# Mutating an antibody Fv against a Pseudomonas DUF3077 protein

The surface this antibody covers is mostly helical, with a short loop and a mix of hydrophobic and charged side chains. It belongs to a DUF3077 domain-containing protein from Pseudomonas, and the sequence may be just one domain of it. The structures and binding effects here, however plausible, are computed rather than measured.

Target: MPLAPLDEQLRTTLHDASLNNQVACITLVSAAQKIDDEELCEALFRTVAILRSDAERLAALAREASRGRIRRKP

Starting Fv: VH: QVQLKESGPDLVQPSQTLSLTCTVSGFSVSDYGMHWVRQPPGKGLEWVGTLKITGTAYYNSALKSRLSISRDTSKNQVFLKLSSLETEDTAMYYCTREGIPDFLNYEEDYWGQGTSVTVSS VL: DIQMTQTTSSLSASLGDRVTFSCRASQDVYNRLNWYQQKPDGTVKLLIFYAKDLQSGVPSRFSGSGSGTDYSLTIANLEQEDFATYFCQQDRSSRSTFGSGTKLEIK

Modelled complex:
């Protein structure tokens, strides 16, 4: 079902934010593998957990937008 | 193709030092974290230690006073030395390569087939 | 070090069954939780990484779930090649640790 232009923009913005968080996680994991600071590595992995959780929530909101459950006012 | 092969003595005496070599091909040991894992007969897997990409080693706290892990990047080898051997050190010893997570293409971890070490008088 | 507990040492099940393996960490591992299969010949294979992500080449009847300190591996529609021992492992820190394993025996 096609969305109005503003609702499609909302959907893609939520989807892209979700994907950007997932890409950031890959970078943070790579950084943690290349450093020796144990406390920093653990902090990086806690941050990855937060970003993966946010990515899941953003993806769920993007799905709700695609179903017309979230609308933008013109 | 990626291969890891553990080698060393199969029978050693208590109080001696165990020296194991992991020889790899298909990748450089300088590009991946490398692990040693052991399994006593009839028991579970026990992490022995990790050599990070940086060359820094991390050890199981129960073993660390007797343990050294290192590498020779020119020979593409990783080493394990465990001193003051006890009969409880009898196990299958595995060399492994750490995987790299990527949600599009995960690079696998790899395990050697293991080498059996018996510590007996 | 973070301790990984698999309280069940063995499970018995029939072909076609659904089985679930449990793993508990002594502290939050932030979903850095992996599941390995060890065949009777000693070969070890990664099945699940990051708690829920299926490794390439692993059949879809395998799945992972959980978060925080409590994690599970499920095999749906058990097949003969699934006779093996299953280990959980945390890699939250450079000081990785394994559970003691759960052996799956096919009746």
């Amino acid at each position: 079902m096609p969305l109005a232009p503003l609702d499609e923009q909302l959907r893609t913005t939520l989807h892209d934010a979700s994907l950007n968080n997932q890409v950031a996680c890959i970078t943070l994991v790579s950084a943690a593998q290349k450093i020796d600071d144990e406390e920093l590595c653990e902090a990086l992995f806690r941050t990855v957990a937060i970003l993966r959780s946010d990515a899941e929530r953003l993806a769920a909101l993007a799905r709700e937008a695609s179903r017309g459950r979230i609308r933008r006012k013109p | 193709q990626v291969q890891l092969k553990e080698s060393g003595p199969d029978l050693v005496q208590p109080s001696q030092t165990l020296s194991l070599t992991c020889t790899v091909s298909g990748f450089s040991v300088s590009d991946y974290g490398m692990h040693w894992v052991r399994q006593p007969p009839g028991k579970g897997l026990e992490w022995v230690g990790t050599l990070k990409i940086t060359g820094t080693a991390y050890y199981n706290s129960a073993l660390k006073s007797r343990l050294s892990i290192s590498r020779d990047t020119s020979k593409n080898q990783v080493f394990l030395k465990l001193s003051s051997l006890e009969t409880e050190d009898t196990a299958m010893y595995y060399c492994t390569r750490e995987g790299i997570p990527d949600f599009l293409n995960y690079e696998e971890d790899y395990w050697g087939q293991g080498t059996s070490v018996t510590v007996s008088s | 070090d973070i301790q990984m507990t698999q309280t069940t040492s063995s499970l018995s099940a029939s072909l076609g069954d659904r089985v679930t393996f449990s793993c508990r960490a002594s502290q939050d591992v932030y979903n850095r939780l992996n599941w390995y299969q060890q065949k009777p010949d000693g070969t070890v294979k990664l099945l699940i990484f990051y708690a829920k992500d299926l490794q390439s080449g692993v059949p879809s009847r395998f799945s992972g779930s959980g978060s925080g300190t409590d994690y599970s591996l499920t095999i749906a529609n058990l097949e003969q090649e699934d006779f093996a021992t299953y280990f959980c492992q945390q890699d939250r820190s450079s000081r990785s640790t394994f559970g003691s394993g759960t052996k799956l025996e096919i009746k």

Numbering runs sequentially along each chain, with antibody residues marked VH or VL. Each candidate is compared with the parent sequence, the best design up to that point.

## VH Lys52→Glu / VL Asp91→Ala

VH Lys52 hydrogen-bonds to the target backbone at Ala32 and Ile35, while VL Asp91 has no stable contact. Predicted affinity falls, and no reliable pose emerges. Glutamate cannot donate hydrogen bonds to backbone carbonyls, a plausible cost, though either mutation could be responsible.

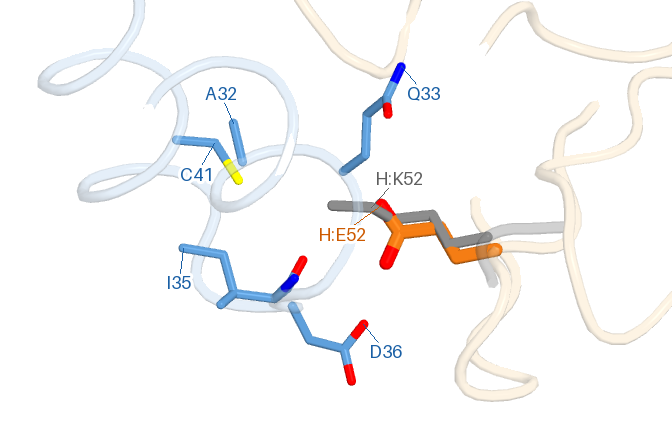
VH Lys52→Glu is overlaid on the parent's pose near target Ala32 and Ile35, with the old side chain gray, the new one orange and target residues blue. Throughout, dashed lines are the polar contacts of just the one model drawn; the text counts only contacts that most of the models share.

## VH Lys52→Asn / VL Arg32→Phe

This candidate replaces the same lysine along with VL Arg32, which rests against target Phe45. Predicted affinity falls sharply, leaving the pose uncertain. Asparagine may be too short to reach the backbone, but its effect cannot be separated from the phenylalanine's.

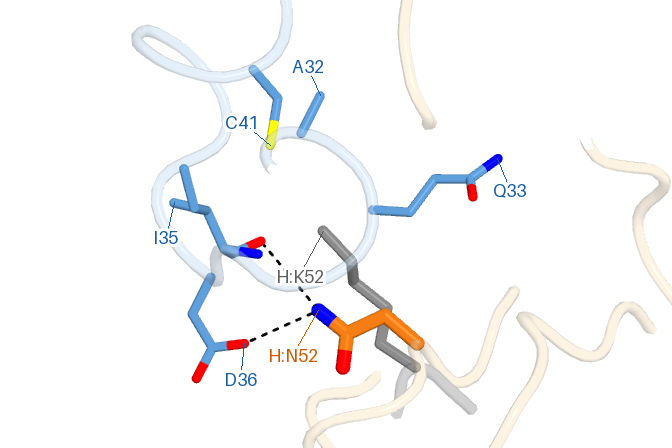
VH Lys52→Asn is shown with target Ala32, Gln33 and Ile35.

## VL Asp91→Tyr / VL Arg92→Trp

VL Asp91 makes no lasting contact, whereas VL Arg92 forms a salt bridge with target Glu42. The pair brings a large fall in predicted affinity and no dependable pose. Two bulky aromatics may crowd or reshape CDR-L3.

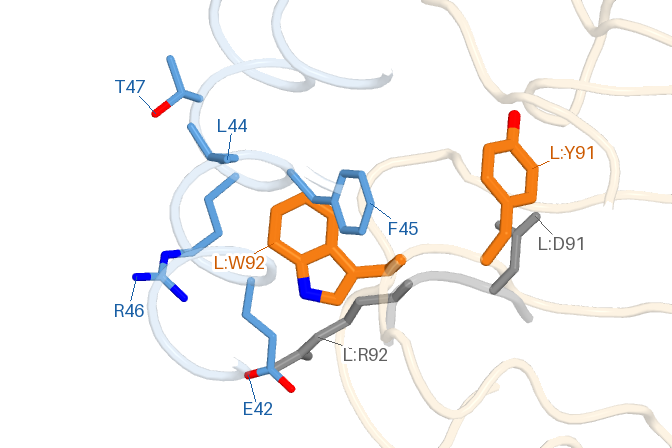
VL Asp91→Tyr / VL Arg92→Trp is overlaid on the parent's pose near target Glu42, Phe45 and Arg46.

## VH Ile53→Val / VL Asp53→Asn

VH Ile53 only grazes target Gln33, and VL Asp53 pairs with target Arg52. Predicted affinity falls, with the binding geometry unresolved. Losing the aspartate's charge is the likelier cause, although this candidate cannot establish that.

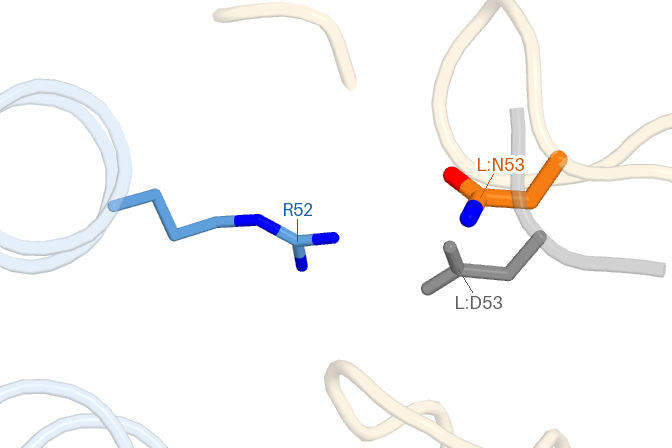
VL Asp53→Asn is shown with target Arg52.

## VH Gly99→Phe

In CDR-H3, VH Gly99 lightly touches target Gln33. Predicted affinity holds about level. The ring finds no stable partner, though VH Ile100 now meets target Gln33 and VL Ser93 meets target Glu42. There appears to be room for bulk but little reward.

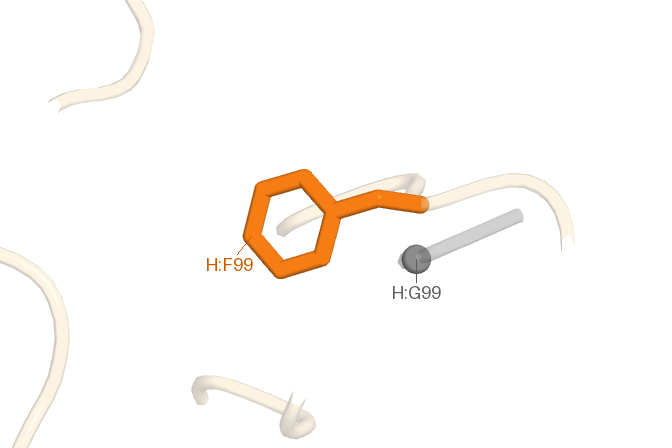
VH Gly99→Phe is shown with the parent overlaid on the new pose and no target residue near enough to draw.

## VH Tyr58→Glu

VH Tyr58 hydrogen-bonds to the backbone of target Asp36 and lies against target Glu38. With glutamate, predicted affinity falls and the complex has no trustworthy pose. The ring and hydroxyl are probably missed, and a negative charge between two acids may add repulsion.

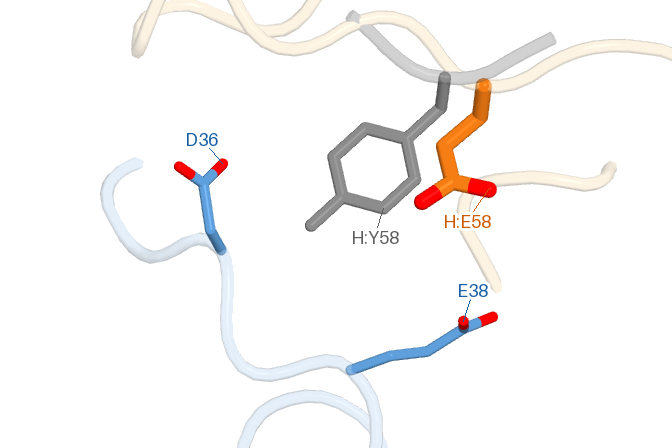
VH Tyr58→Glu is shown with target Asp36 and Glu38.

## VH Asp102→Ser

VH Asp102 sits against target Ile26. Predicted affinity hardly moves. The serine just brushes target Arg52, while VH Phe103 picks up target Cys25. An acid beside a hydrophobic side chain probably contributes little.

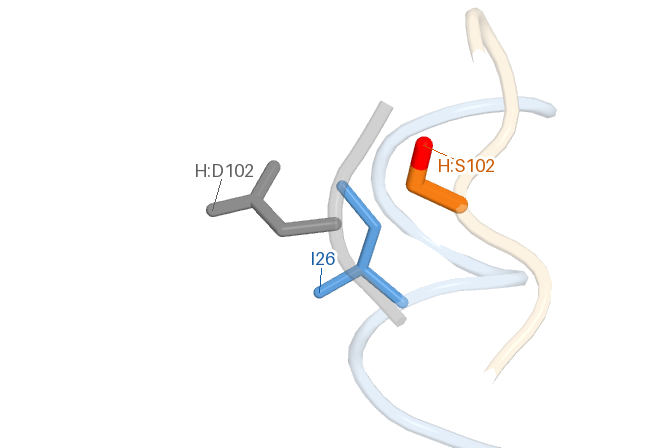
VH Asp102→Ser is shown with target Ile26.

## VH Ile53→Val

Here VH Ile53, at the fringe of target Gln33, changes alone. Predicted affinity is essentially unchanged, and valine keeps the same faint contact. That points to VL Asp53→Asn as the cause of the earlier pair's decline.

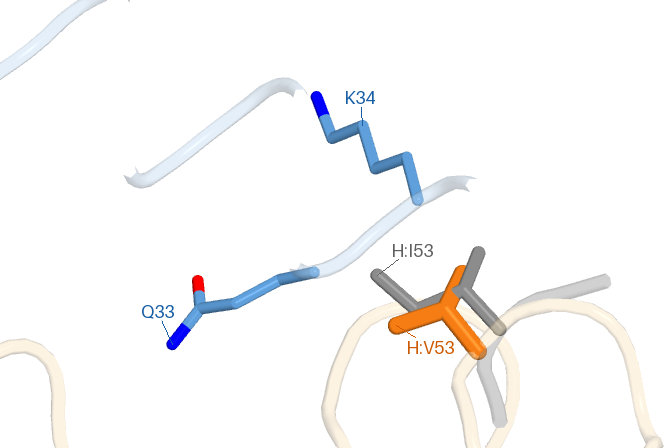
VH Ile53→Val is shown with target Gln33 and Lys34.

## VL Lys52→Arg / VL Ser94→Ile

Neither original residue contacts the target consistently. Predicted affinity rises, and this candidate becomes the parent sequence. VL Arg52 forms a salt bridge with target Glu56, and VL Ile94 packs against target Glu38. VH Glu98 also gains contact with target Gln33, and VL Tyr30 with target Phe45.

Arginine's broad charged group suits a carboxylate, and isoleucine can cover the hydrocarbon part of a glutamate. Either or both may explain the gain.

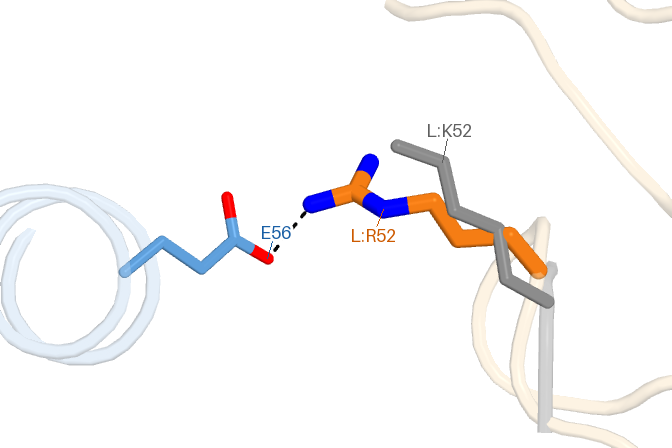
VL Lys52→Arg is shown with target Glu56.

## VL Asp53→Lys

This mutation reverses the charge of VL Asp53, the salt-bridge partner of target Arg52. Predicted affinity falls steeply. Lysine finds no steady contact, and the recently gained VH Glu98 and VL Tyr30 contacts vanish, although VH Ile100 reaches target Gln33. Together with the asparagine result, this suggests the position needs a negative charge.

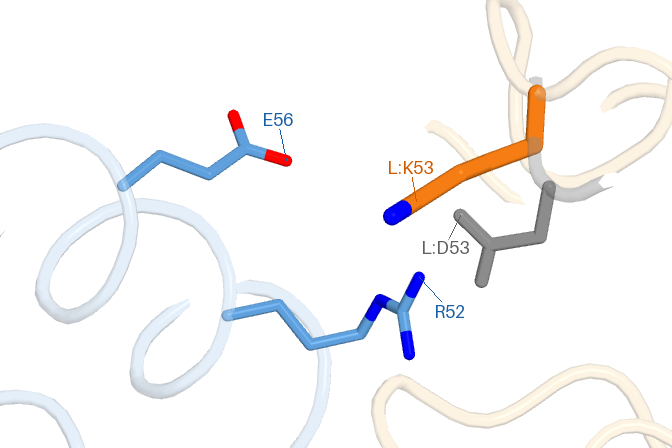
VL Asp53→Lys is shown with target Arg52 and Glu56.

## VH Tyr58→Asn

VH Tyr58, which touches target Asp36 and Glu38, now gives way to a neutral amide. The fall in predicted affinity is large, and no convincing pose remains. Since both glutamate and asparagine fare poorly, tyrosine's reach and packing probably matter beyond any charge effect.

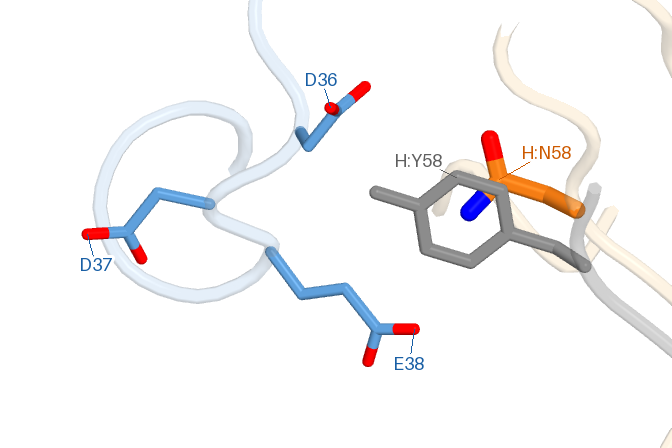
VH Tyr58→Asn is shown with target Asp36, Asp37 and Glu38.

## VL Ser93→Gly

VL Ser93 makes marginal contact with target Glu42. Predicted affinity stays about the same. Glycine skims target Phe45, VL Ile94 gains target Cys41 and VL Arg95 packs on target Glu38, while VL Tyr30 loses target Phe45. These small shifts may cancel out.

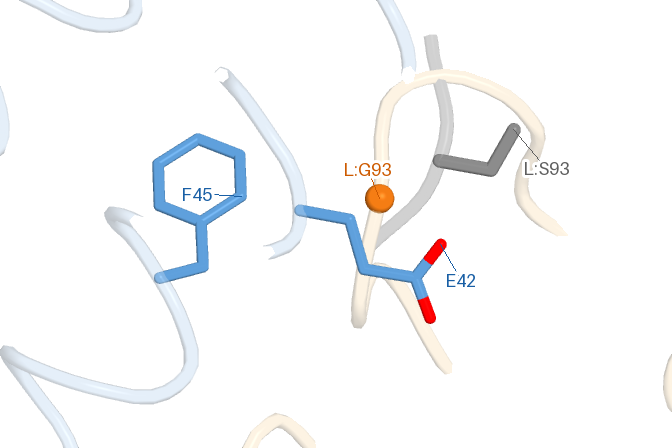
VL Ser93→Gly is shown with target Glu42 and Phe45.

## VL Tyr50→Ala

The ring of VL Tyr50 lies against target Arg52. Predicted affinity rises, making this the new parent sequence. Alanine scarcely reaches that arginine, and VL Arg92 adds packing against target Glu42. Removing the ring may let the light chain settle more comfortably, but the contacts do not clearly explain the gain.

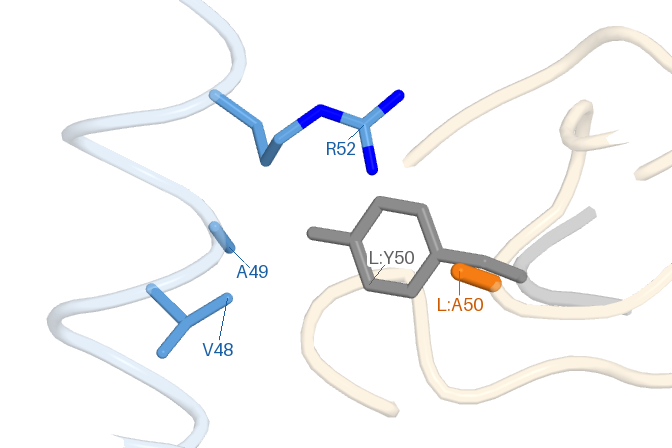
VL Tyr50→Ala is shown with target Val48, Ala49 and Arg52.

## VL Arg32→Thr

VL Arg32 packs against target Phe45. With threonine, predicted affinity falls a long way. The short side chain only grazes target Ala49, VL Tyr30 leaves target Phe45, and the backbone hydrogen bond from VH Gly99 to target Gln33 disappears. VL Arg92 also ends up near the like-charged target Arg46. The long arginine may help position both chains.

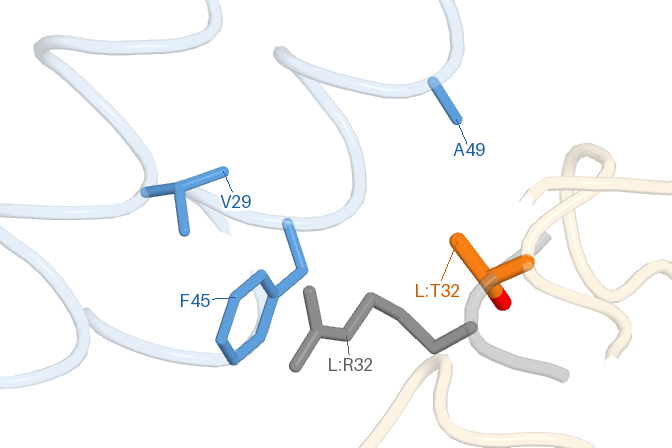
VL Arg32→Thr is shown with target Val29, Phe45 and Ala49.

## VL Arg92→His

VL Arg92 both packs against target Glu42 and forms a salt bridge with it. Predicted affinity shows no real change. Histidine keeps the packing without the bridge, and VL Tyr30 loses target Phe45. Both lost interactions therefore seem dispensable here.

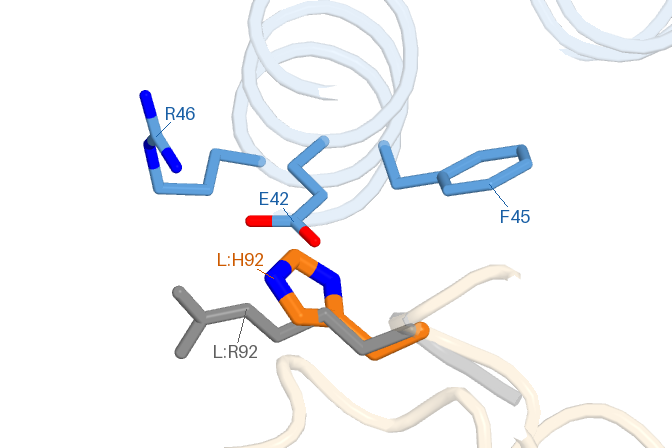
VL Arg92→His is shown with target Glu42, Phe45 and Arg46.

## VL Arg32→Asn

VL Arg32, beside target Phe45, changes to a short amide. Predicted affinity falls heavily. Asparagine still touches Phe45 and VL Ala50 gains target Arg52, but VH Phe103, VL Tyr30 and VL Arg92 lose packing on target Gln22, Phe45 and Glu42, respectively.

Merely touching Phe45 appears insufficient. Arginine's length and charge, perhaps through a cation–π interaction, could supply what threonine, asparagine and the earlier phenylalanine lack.

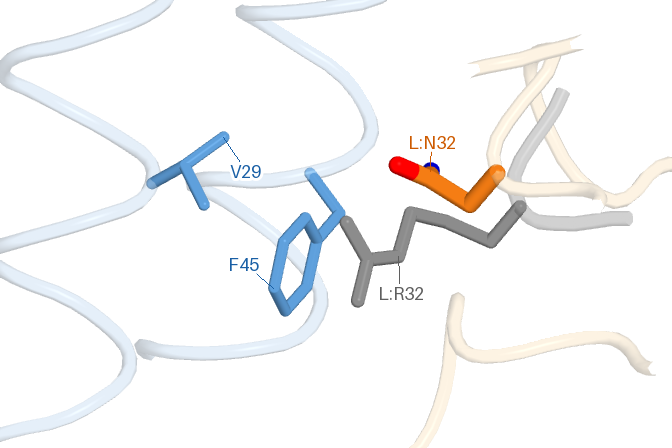
VL Arg32→Asn is shown with target Val29 and Phe45.

## VH Gly99→Arg

In this parent sequence, the VH Gly99 backbone hydrogen-bonds to target Gln33. Predicted affinity falls. The bond survives, but VH Ile53 loses its packing on Gln33. Phenylalanine was tolerated in an earlier parent, so the cause may be charge or the changed context rather than size alone.

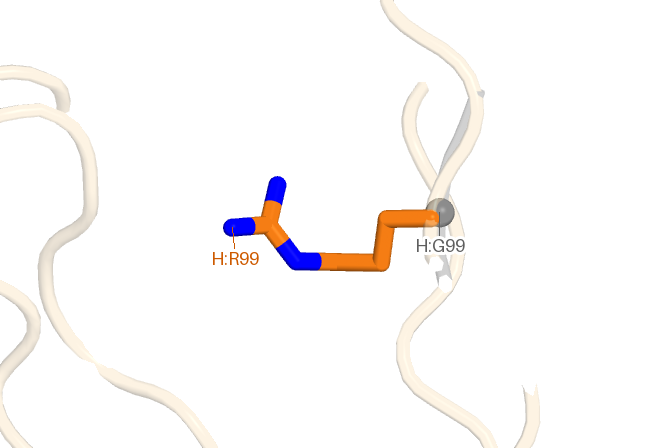
VH Gly99→Arg is shown with no target residue near enough to draw.

## What the predictions favor on this target

The best design carries VL Tyr50→Ala / VL Lys52→Arg / VL Ser94→Ile. Its predicted affinity is far above the starting design's, and its modelled interface is moderately confident.

Best Fv: VH: QVQLKESGPDLVQPSQTLSLTCTVSGFSVSDYGMHWVRQPPGKGLEWVGTLKITGTAYYNSALKSRLSISRDTSKNQVFLKLSSLETEDTAMYYCTREGIPDFLNYEEDYWGQGTSVTVSS VL: DIQMTQTTSSLSASLGDRVTFSCRASQDVYNRLNWYQQKPDGTVKLLIFAARDLQSGVPSRFSGSGSGTDYSLTIANLEQEDFATYFCQQDRSIRSTFGSGTKLEIK

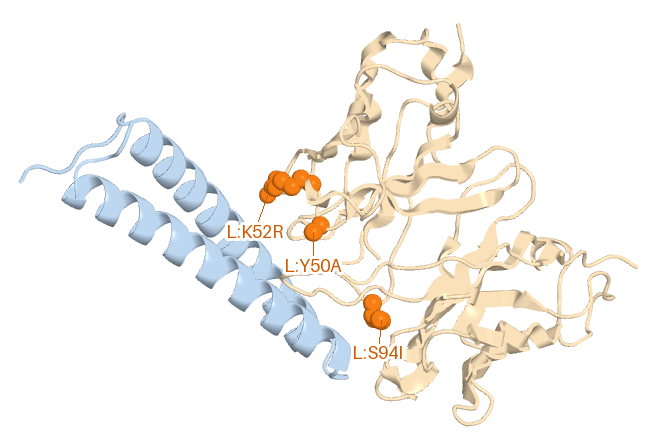
The whole complex is shown with the target pale blue, the Fv pale orange and the mutated side chains as orange spheres.

The clearest predicted preferences are tyrosine at VH 58 for target Asp36 and Glu38, arginine at VL 32 for target Phe45, and an acid at VL 53 for target Arg52. A long hydrogen-bond donor at VH 52 also looks useful, though that position only changed in pairs.

VH Thr54 and Thr56 hydrogen-bond to target Asp36, VL Arg95 pairs with target Glu38, and VH Pro101 and Phe103 cover the hydrophobic patch of target Leu19, Val23, Ile26 and Val29. None of these antibody residues was varied.

The predictions also favor a small residue at VL 50 and the combination of VL Arg52 with VL Ile94, even though VL Arg52 ends up near the like-charged target Arg52. VH 53, VH 102, VL 92 and VL 93 tolerate modest changes. They argue against shortening VH Tyr58 or VL Arg32, removing the acid at VL 53, placing arginine at VH 99, or putting large aromatics at both VL 91 and VL 92.